Scientist: This site on the 50S ribosome-binding protein YggL from Hymenobacter mixes aromatic and aliphatic side chains with charged and polar ones. How does a minibinder cover the oily parts while satisfying the polar groups?

The target is: MKKRLRKKLRLQEFQYDGFAVCLKLNLADDDETRLPFWQKMEAAIESQGLYVIGRADDFWVMTNYNLVPVPAIRESDRHWMRDWIVQQPEIAHYRVRTPSYTWYPCYDHNEADSD

The starting binder is: SEEELKKRLEEVFPDAKVYVEKKPDGTIEITVETPDGNKYIVKASKKSPVVFFDPTFSEEDQRILIPIAIIVKEVYSGEGYFGFTAEIEIPEEQ

Predicted starting complex, target first:
């Protein structure tokens, strides 16, 4: 199967889909303070069959590539993430970026090309 | 366990050499050496959830590095391994 077709169909080496999320938190920028929020968020994301990697204010939400078949990120996943975010008192501001094949962190929280 | 981590990684990367070492400070160092001789090195720690994947890593390299991080999170679920760093070593030319 040609590489271009594999990429279009999200097969083999193109199985990883996710989206970046940037937050401004009402919590001090300190690991002990933010860890309970991270743990709450990680559990919520995992309850949707998704995984998260990153920092409490800059992270990547993705599918589990170890599943067969490998799930793709759906628009409903992004909608769920936004709906969950707006219910959290710890979050002052957020961006949920468009899905991509690779994570691009929100280093300076500039304008996103999503939402 | 580190033995479980190595087994899981070998299942995902059957053509690679996998090395797993737990450091005295509790950090886990994972090396996946692909057949081309590249070494993908990931360090997982119990520090804050900091992931430092260089955004200049190619799409192909991220497709190796991210699965390693996912498998570490699965094997050590609930043990507080949230800090990850990564690097790639290219073999010396002969």
């Amino acid at each position: 199967m040609k590489k271009r077709l594999r990429k279009k169909l999200r097969l083999q080496e193109f199985q990883y889909d996710g989206f970046a999320v940037c937050l401004k938190l009402n919590l001090a920028d300190d690991d002990e303070t933010r860890l309970p929020f991270w743990q709450k968020m990680e559990a919520a994301i995992e309850s949707q069959g998704l995984y998260v990697i990153g920092r409490a204010d800059d992270f990547w939400v993705m599918t589990n590539y170890n599943l067969v078949p490998v799930p793709a990120i759906r628009e409903s996943d992004r909608h769920w993430m936004r709906d969950w975010i707006v219910q959290q008192p710890e979050i002052a501001h957020y961006r949920v970026r468009t899905p991509s094949y690779t994570w691009y962190p929100c280093y300076d929280h500039n304008e996103a090309d999503s939402d | 366990s580190e033995e479980e981590l190595k087994k899981r990684l070998e299942e995902v990367f059957p053509d690679a050499k996998v090395y797993v070492e737990k450091k005295p400070d509790g950090t886990i160092e994972i090396t996946v050496e692909t057949p081309d001789g590249n070494k993908y090195i990931v360090k997982a720690s119990k520090k804050s959830p900091v992931v430092f994947f260089d955004p200049t890593f190619s799409e192909e390299d991220q497709r190796i590095l991210i699965p390693i991080a996912i498998i570490v999170k699965e094997v050590y679920s609930g043990e507080g391994y949230f800090g990850f760093t990564a690097e790639i070593e290219i073999p010396e030319e002969q």

Colleague: It mainly uses its second helix and a nearby loop. All structures and effects here are computed by a model, with nothing measured in a lab.

Scientist: Take that binder as the template. Its I71, in the second helix, grazes target N66. What happens to binding with I71V?

Colleague: Binding probably stays level. Valine still grazes N66, and binder K73 picks up target Y51. The missing methyl group seems dispensable.

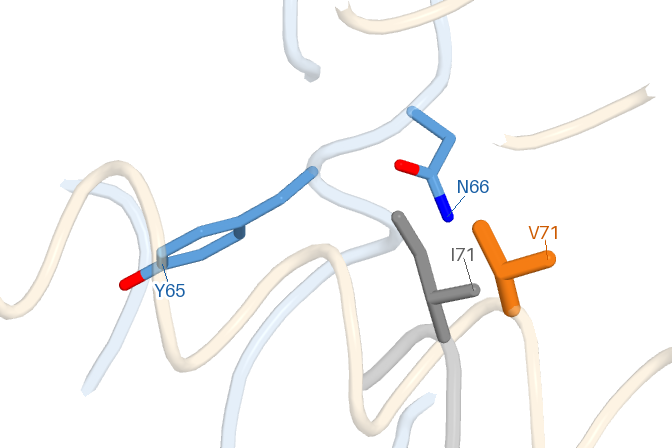
I71V beside target Y65 and N66, with the old side chain gray, the new one orange and target residues blue. Each close-up shows one of several predicted models, with close polar atoms joined by dashes; the discussion ignores those that don't recur across predictions.

Scientist: Binder V50, in the loop, rests against target R55. Would V50P make binding worse or better?

Colleague: Neither, in the prediction. Proline has no lasting target contact, and binder E74 loses its hydrogen bond to target N64, so neither interaction looks essential.

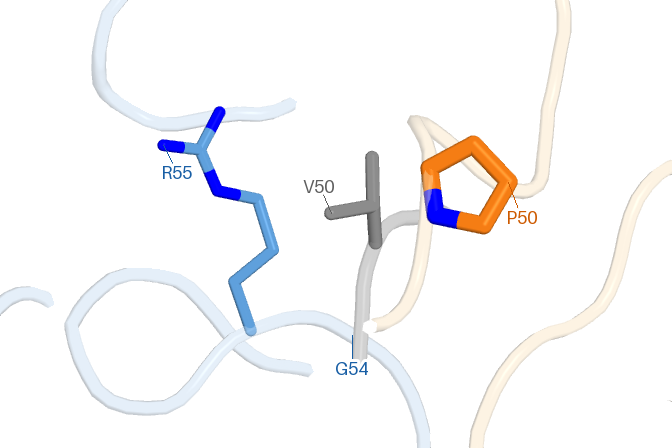
V50P with target G54 and R55.

Scientist: Binder R63, in the second helix, brushes target Q15 and Y101. Gain or loss from R63M?

Colleague: A predicted loss, and the model cannot place the binder reliably. Arginine's charge may matter, though those faint contacts don't explain the result.

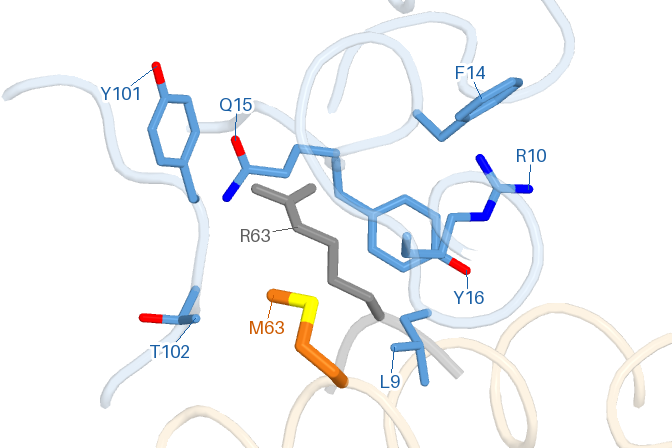
R63M with target residues including Q15 and Y101.

Scientist: Back in the loop, binder V51 lies against target G54. Does V51I gain or lose affinity?

Colleague: Neither; predicted affinity is conserved. Isoleucine only skims target R55, so the added bulk apparently finds little to fill.

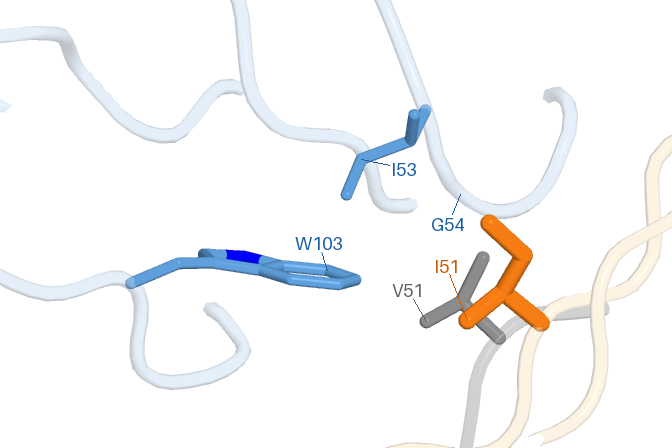
V51I with target I53, G54 and W103.

Scientist: Binder A69, in the second helix, lightly meets target I53. Would you call the A69G variant stronger or weaker?

Colleague: Much weaker, by prediction, with no dependable binding position. Glycine removes a methyl group and makes the backbone more flexible, which may destabilize the helix.

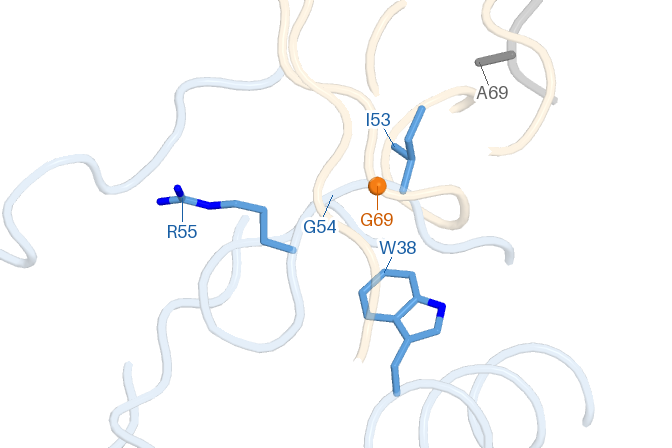
A69G laid onto the template's pose, with target W38, I53, G54 and R55.

Scientist: Binder F84, in the fourth strand, has no persistent target contact. What does F84I do?

Colleague: Binding probably holds steady. Isoleucine makes no persistent contact either, so the ring seems unnecessary for recognition.

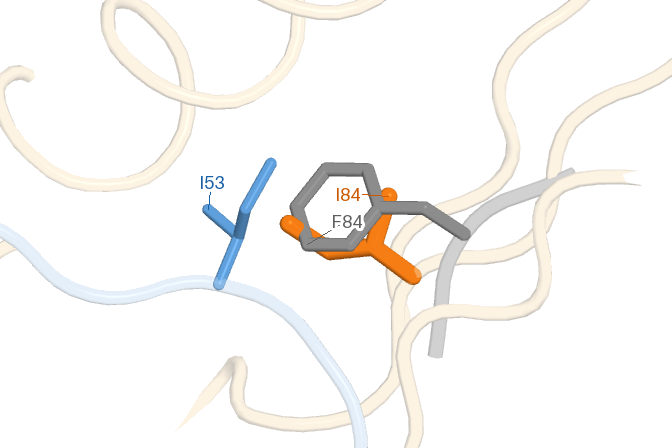
F84I with target I53.

Scientist: The binder's loop residue S48 touches target D31 and hydrogen bonds to it. Is S48Q worse or better?

Colleague: The model rates it about the same. Glutamine touches D31 without the hydrogen bond, and binder P49 loses contact with target W38. This part of the loop appears forgiving.

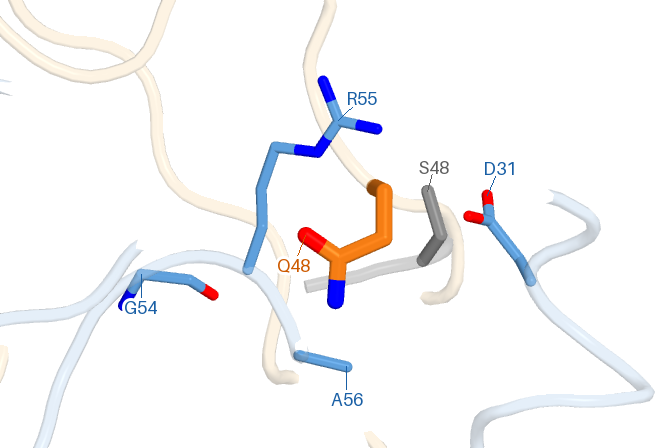
S48Q with target D31, G54, R55 and A56.

Scientist: Binder Q62, in the second helix, touches target T102 and hydrogen bonds to the backbone of W103. Gain, loss or no change from Q62P?

Colleague: A computed loss, with the binder's placement uncertain. Proline lacks glutamine's hydrogen-bonding side chain and can distort a helix; either could be responsible.

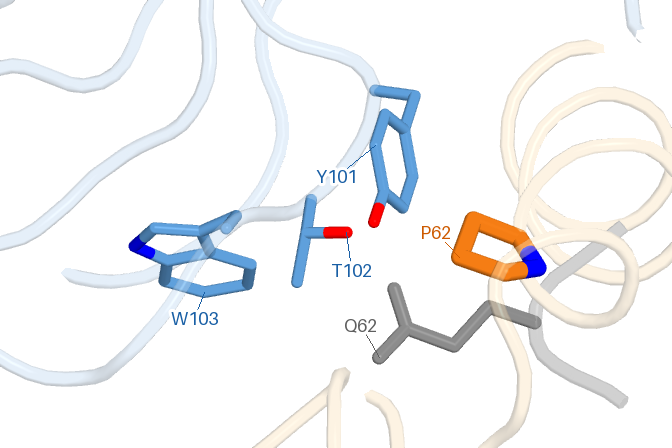
Q62P with target Y101, T102 and W103.

Scientist: Further along that helix, binder E74 leans on target Y51 and hydrogen bonds to it and N64. How does E74D affect affinity?

Colleague: Modelled affinity is conserved. Aspartate keeps the Y51 hydrogen bond and trades N64 for target N66, which it also lies against. Neighboring polar partners seem to accommodate either acid.

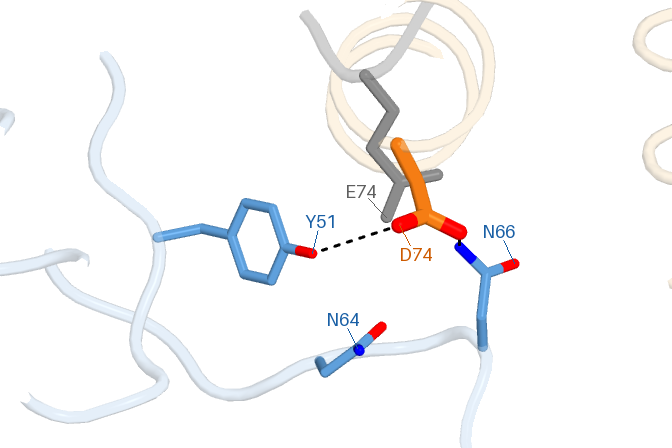
E74D with target Y51, N64 and N66.

Scientist: Return to binder I71, which grazes target N66. Stronger or weaker with I71P?

Colleague: Predicted weaker, and no trustworthy arrangement emerges. Since valine is tolerated, the likely trouble is proline's inability to donate a backbone hydrogen bond within the helix.

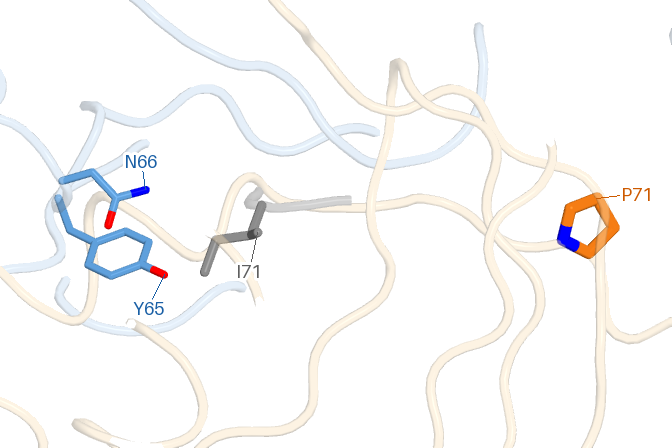
I71P laid onto the template's pose, with target Y65 and N66.

Scientist: And binder V50, against target R55: what happens with V50K?

Colleague: Binding probably stays level. Lysine forms salt bridges with target D29 and D31 and rests on D31. Exposed charge pairs may only repay the cost of shedding water, and with proline also tolerated, this position looks permissive.

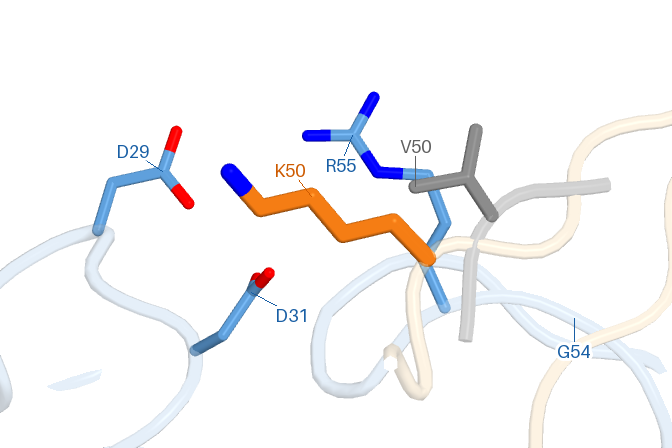
V50K with target D29, D31, G54 and R55.

Scientist: Binder R8, in the first helix, keeps no regular contact with the target. Would R8W be worse or better?

Colleague: Worse, the model suggests, and it finds no convincing fit. Contacts don't explain this; a bulky ring might disturb the binder's own fold.

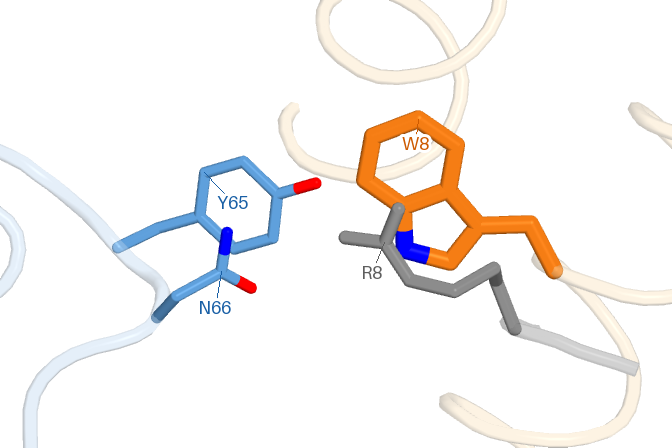
R8W with target Y65 and N66.

Scientist: Binder I66, in the second helix, sits against target M62. Gain or loss from I66D?

Colleague: A large predicted loss, leaving the docking unresolved. Aspartate would put a charge against nonpolar methionine, presumably giving up water with no partner to compensate.

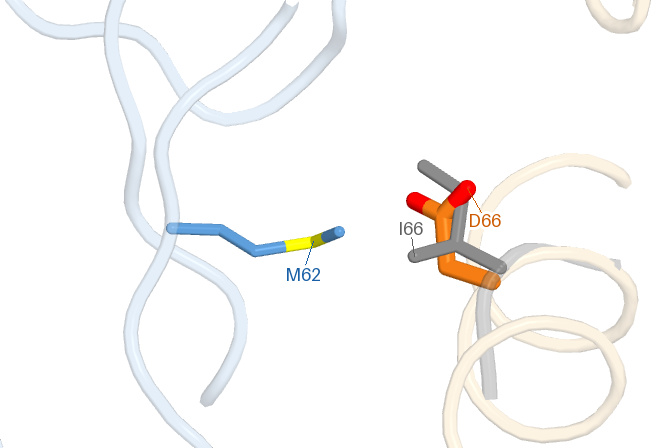
I66D laid onto the template's pose, with target M62.

Scientist: Next door, binder P67 rests on target Y65. Does P67R gain or lose affinity?

Colleague: It gains a great deal of predicted affinity and becomes the template. Arginine keeps the Y65 contact, extends over target N66 and hydrogen bonds to it, with the backbone contributing another bond. Its length and polar tip plausibly suit this loop of the target, and removing proline may also help the helix.

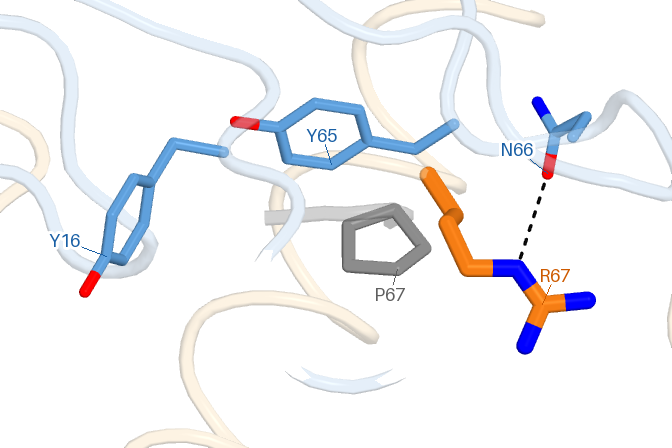
P67R with target Y16, Y65 and N66.

Scientist: With binder R67 now engaging target Y65 and N66, would R67T be stronger or weaker?

Colleague: Far weaker in the model, so arginine stays. Threonine scarcely reaches either residue, the hydrogen bonds vanish, and binder I70 loses contact with target N64. That suggests arginine's reach matters beyond simply replacing proline.

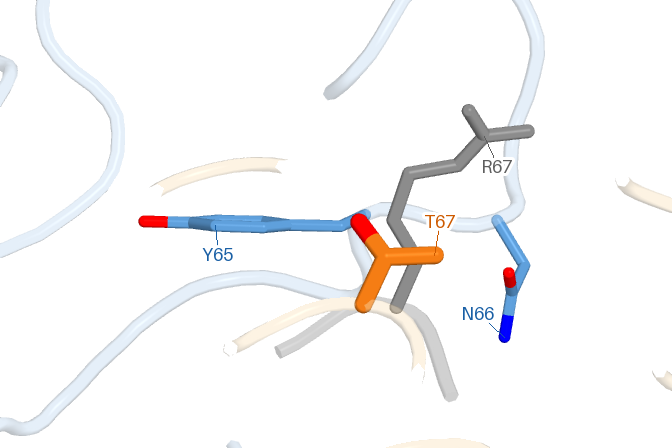
R67T with target Y65 and N66.

Scientist: In this template, binder I71 sits firmly against target N66. What happens with I71L?

Colleague: Binding probably remains similar. Leucine only brushes N66, while binder V12 comes into contact with it. As with valine, the exact aliphatic shape seems unimportant.

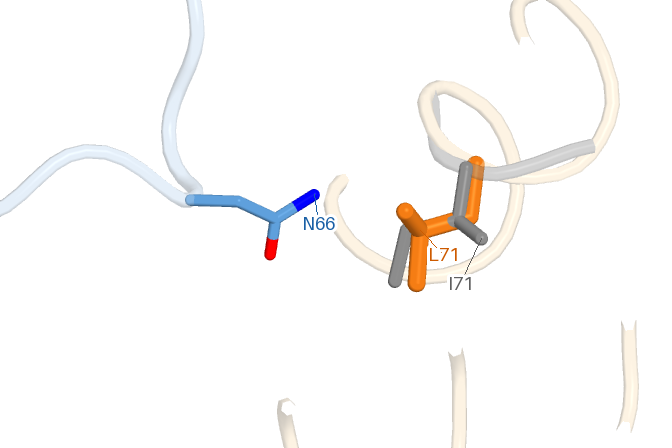
I71L with target N66.

Scientist: Binder E59, early in the second helix, lies against target Y101 in this template. Worse or better with E59T?

Colleague: Predicted better, and the change is kept. Threonine retains Y101 and both touches and hydrogen bonds to target T102, while binder Q62 gains packing against target W103. A short, neutral polar side chain may let this end settle closer.

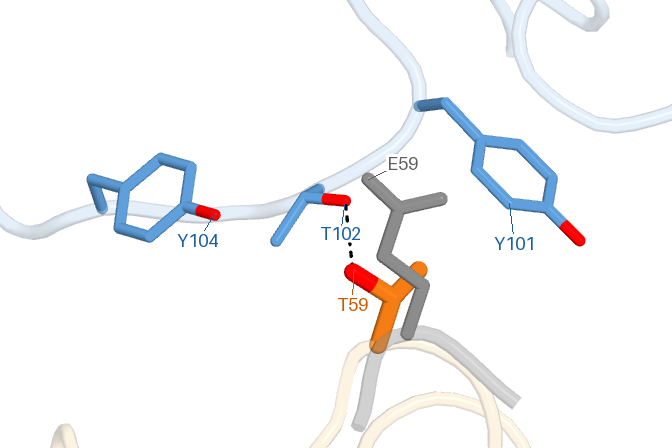
E59T with target Y101, T102 and Y104.

Scientist: Which design comes out best overall?

Colleague: The one carrying E59T+P67R. Its modelled interface is confident, and its predicted binding is far better than the starting binder's.

Its sequence is: SEEELKKRLEEVFPDAKVYVEKKPDGTIEITVETPDGNKYIVKASKKSPVVFFDPTFSTEDQRILIRIAIIVKEVYSGEGYFGFTAEIEIPEEQ

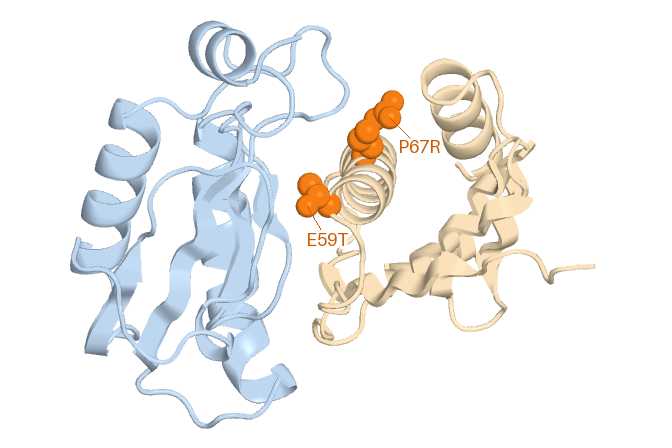
The final complex, with the target pale blue, the binder pale orange and the changed side chains as orange spheres.

Scientist: So what does this target want from a binder?

Colleague: The predictions favor an intact second helix with a long hydrogen-bonding side chain at 67, here arginine, against target Y65 and N66. They also favor threonine at 59 beside target T102, and glutamine at 62 bonding to the backbone of target W103. Binder I66 supplies a nonpolar surface for target I53, M62 and Y65. Binder R63 is worth keeping too: in the final model it forms a salt bridge with target D17.

Either acid serves at binder position 74, next to target Y51. Binder I70 covers target Y51, N64 and Y65, binder K73 pairs with target E42, and binder F82 meets target L35 and W38, though no variant tests those positions. Binder positions 48, 50, 51 and 84 tolerate the changes tried, and 71 accepts other aliphatic residues.

The predictions argue most strongly against aspartate at 66, threonine at 67 and glycine at 69. They also disfavor proline at 62, 67 or 71, methionine at 63 and tryptophan at 8.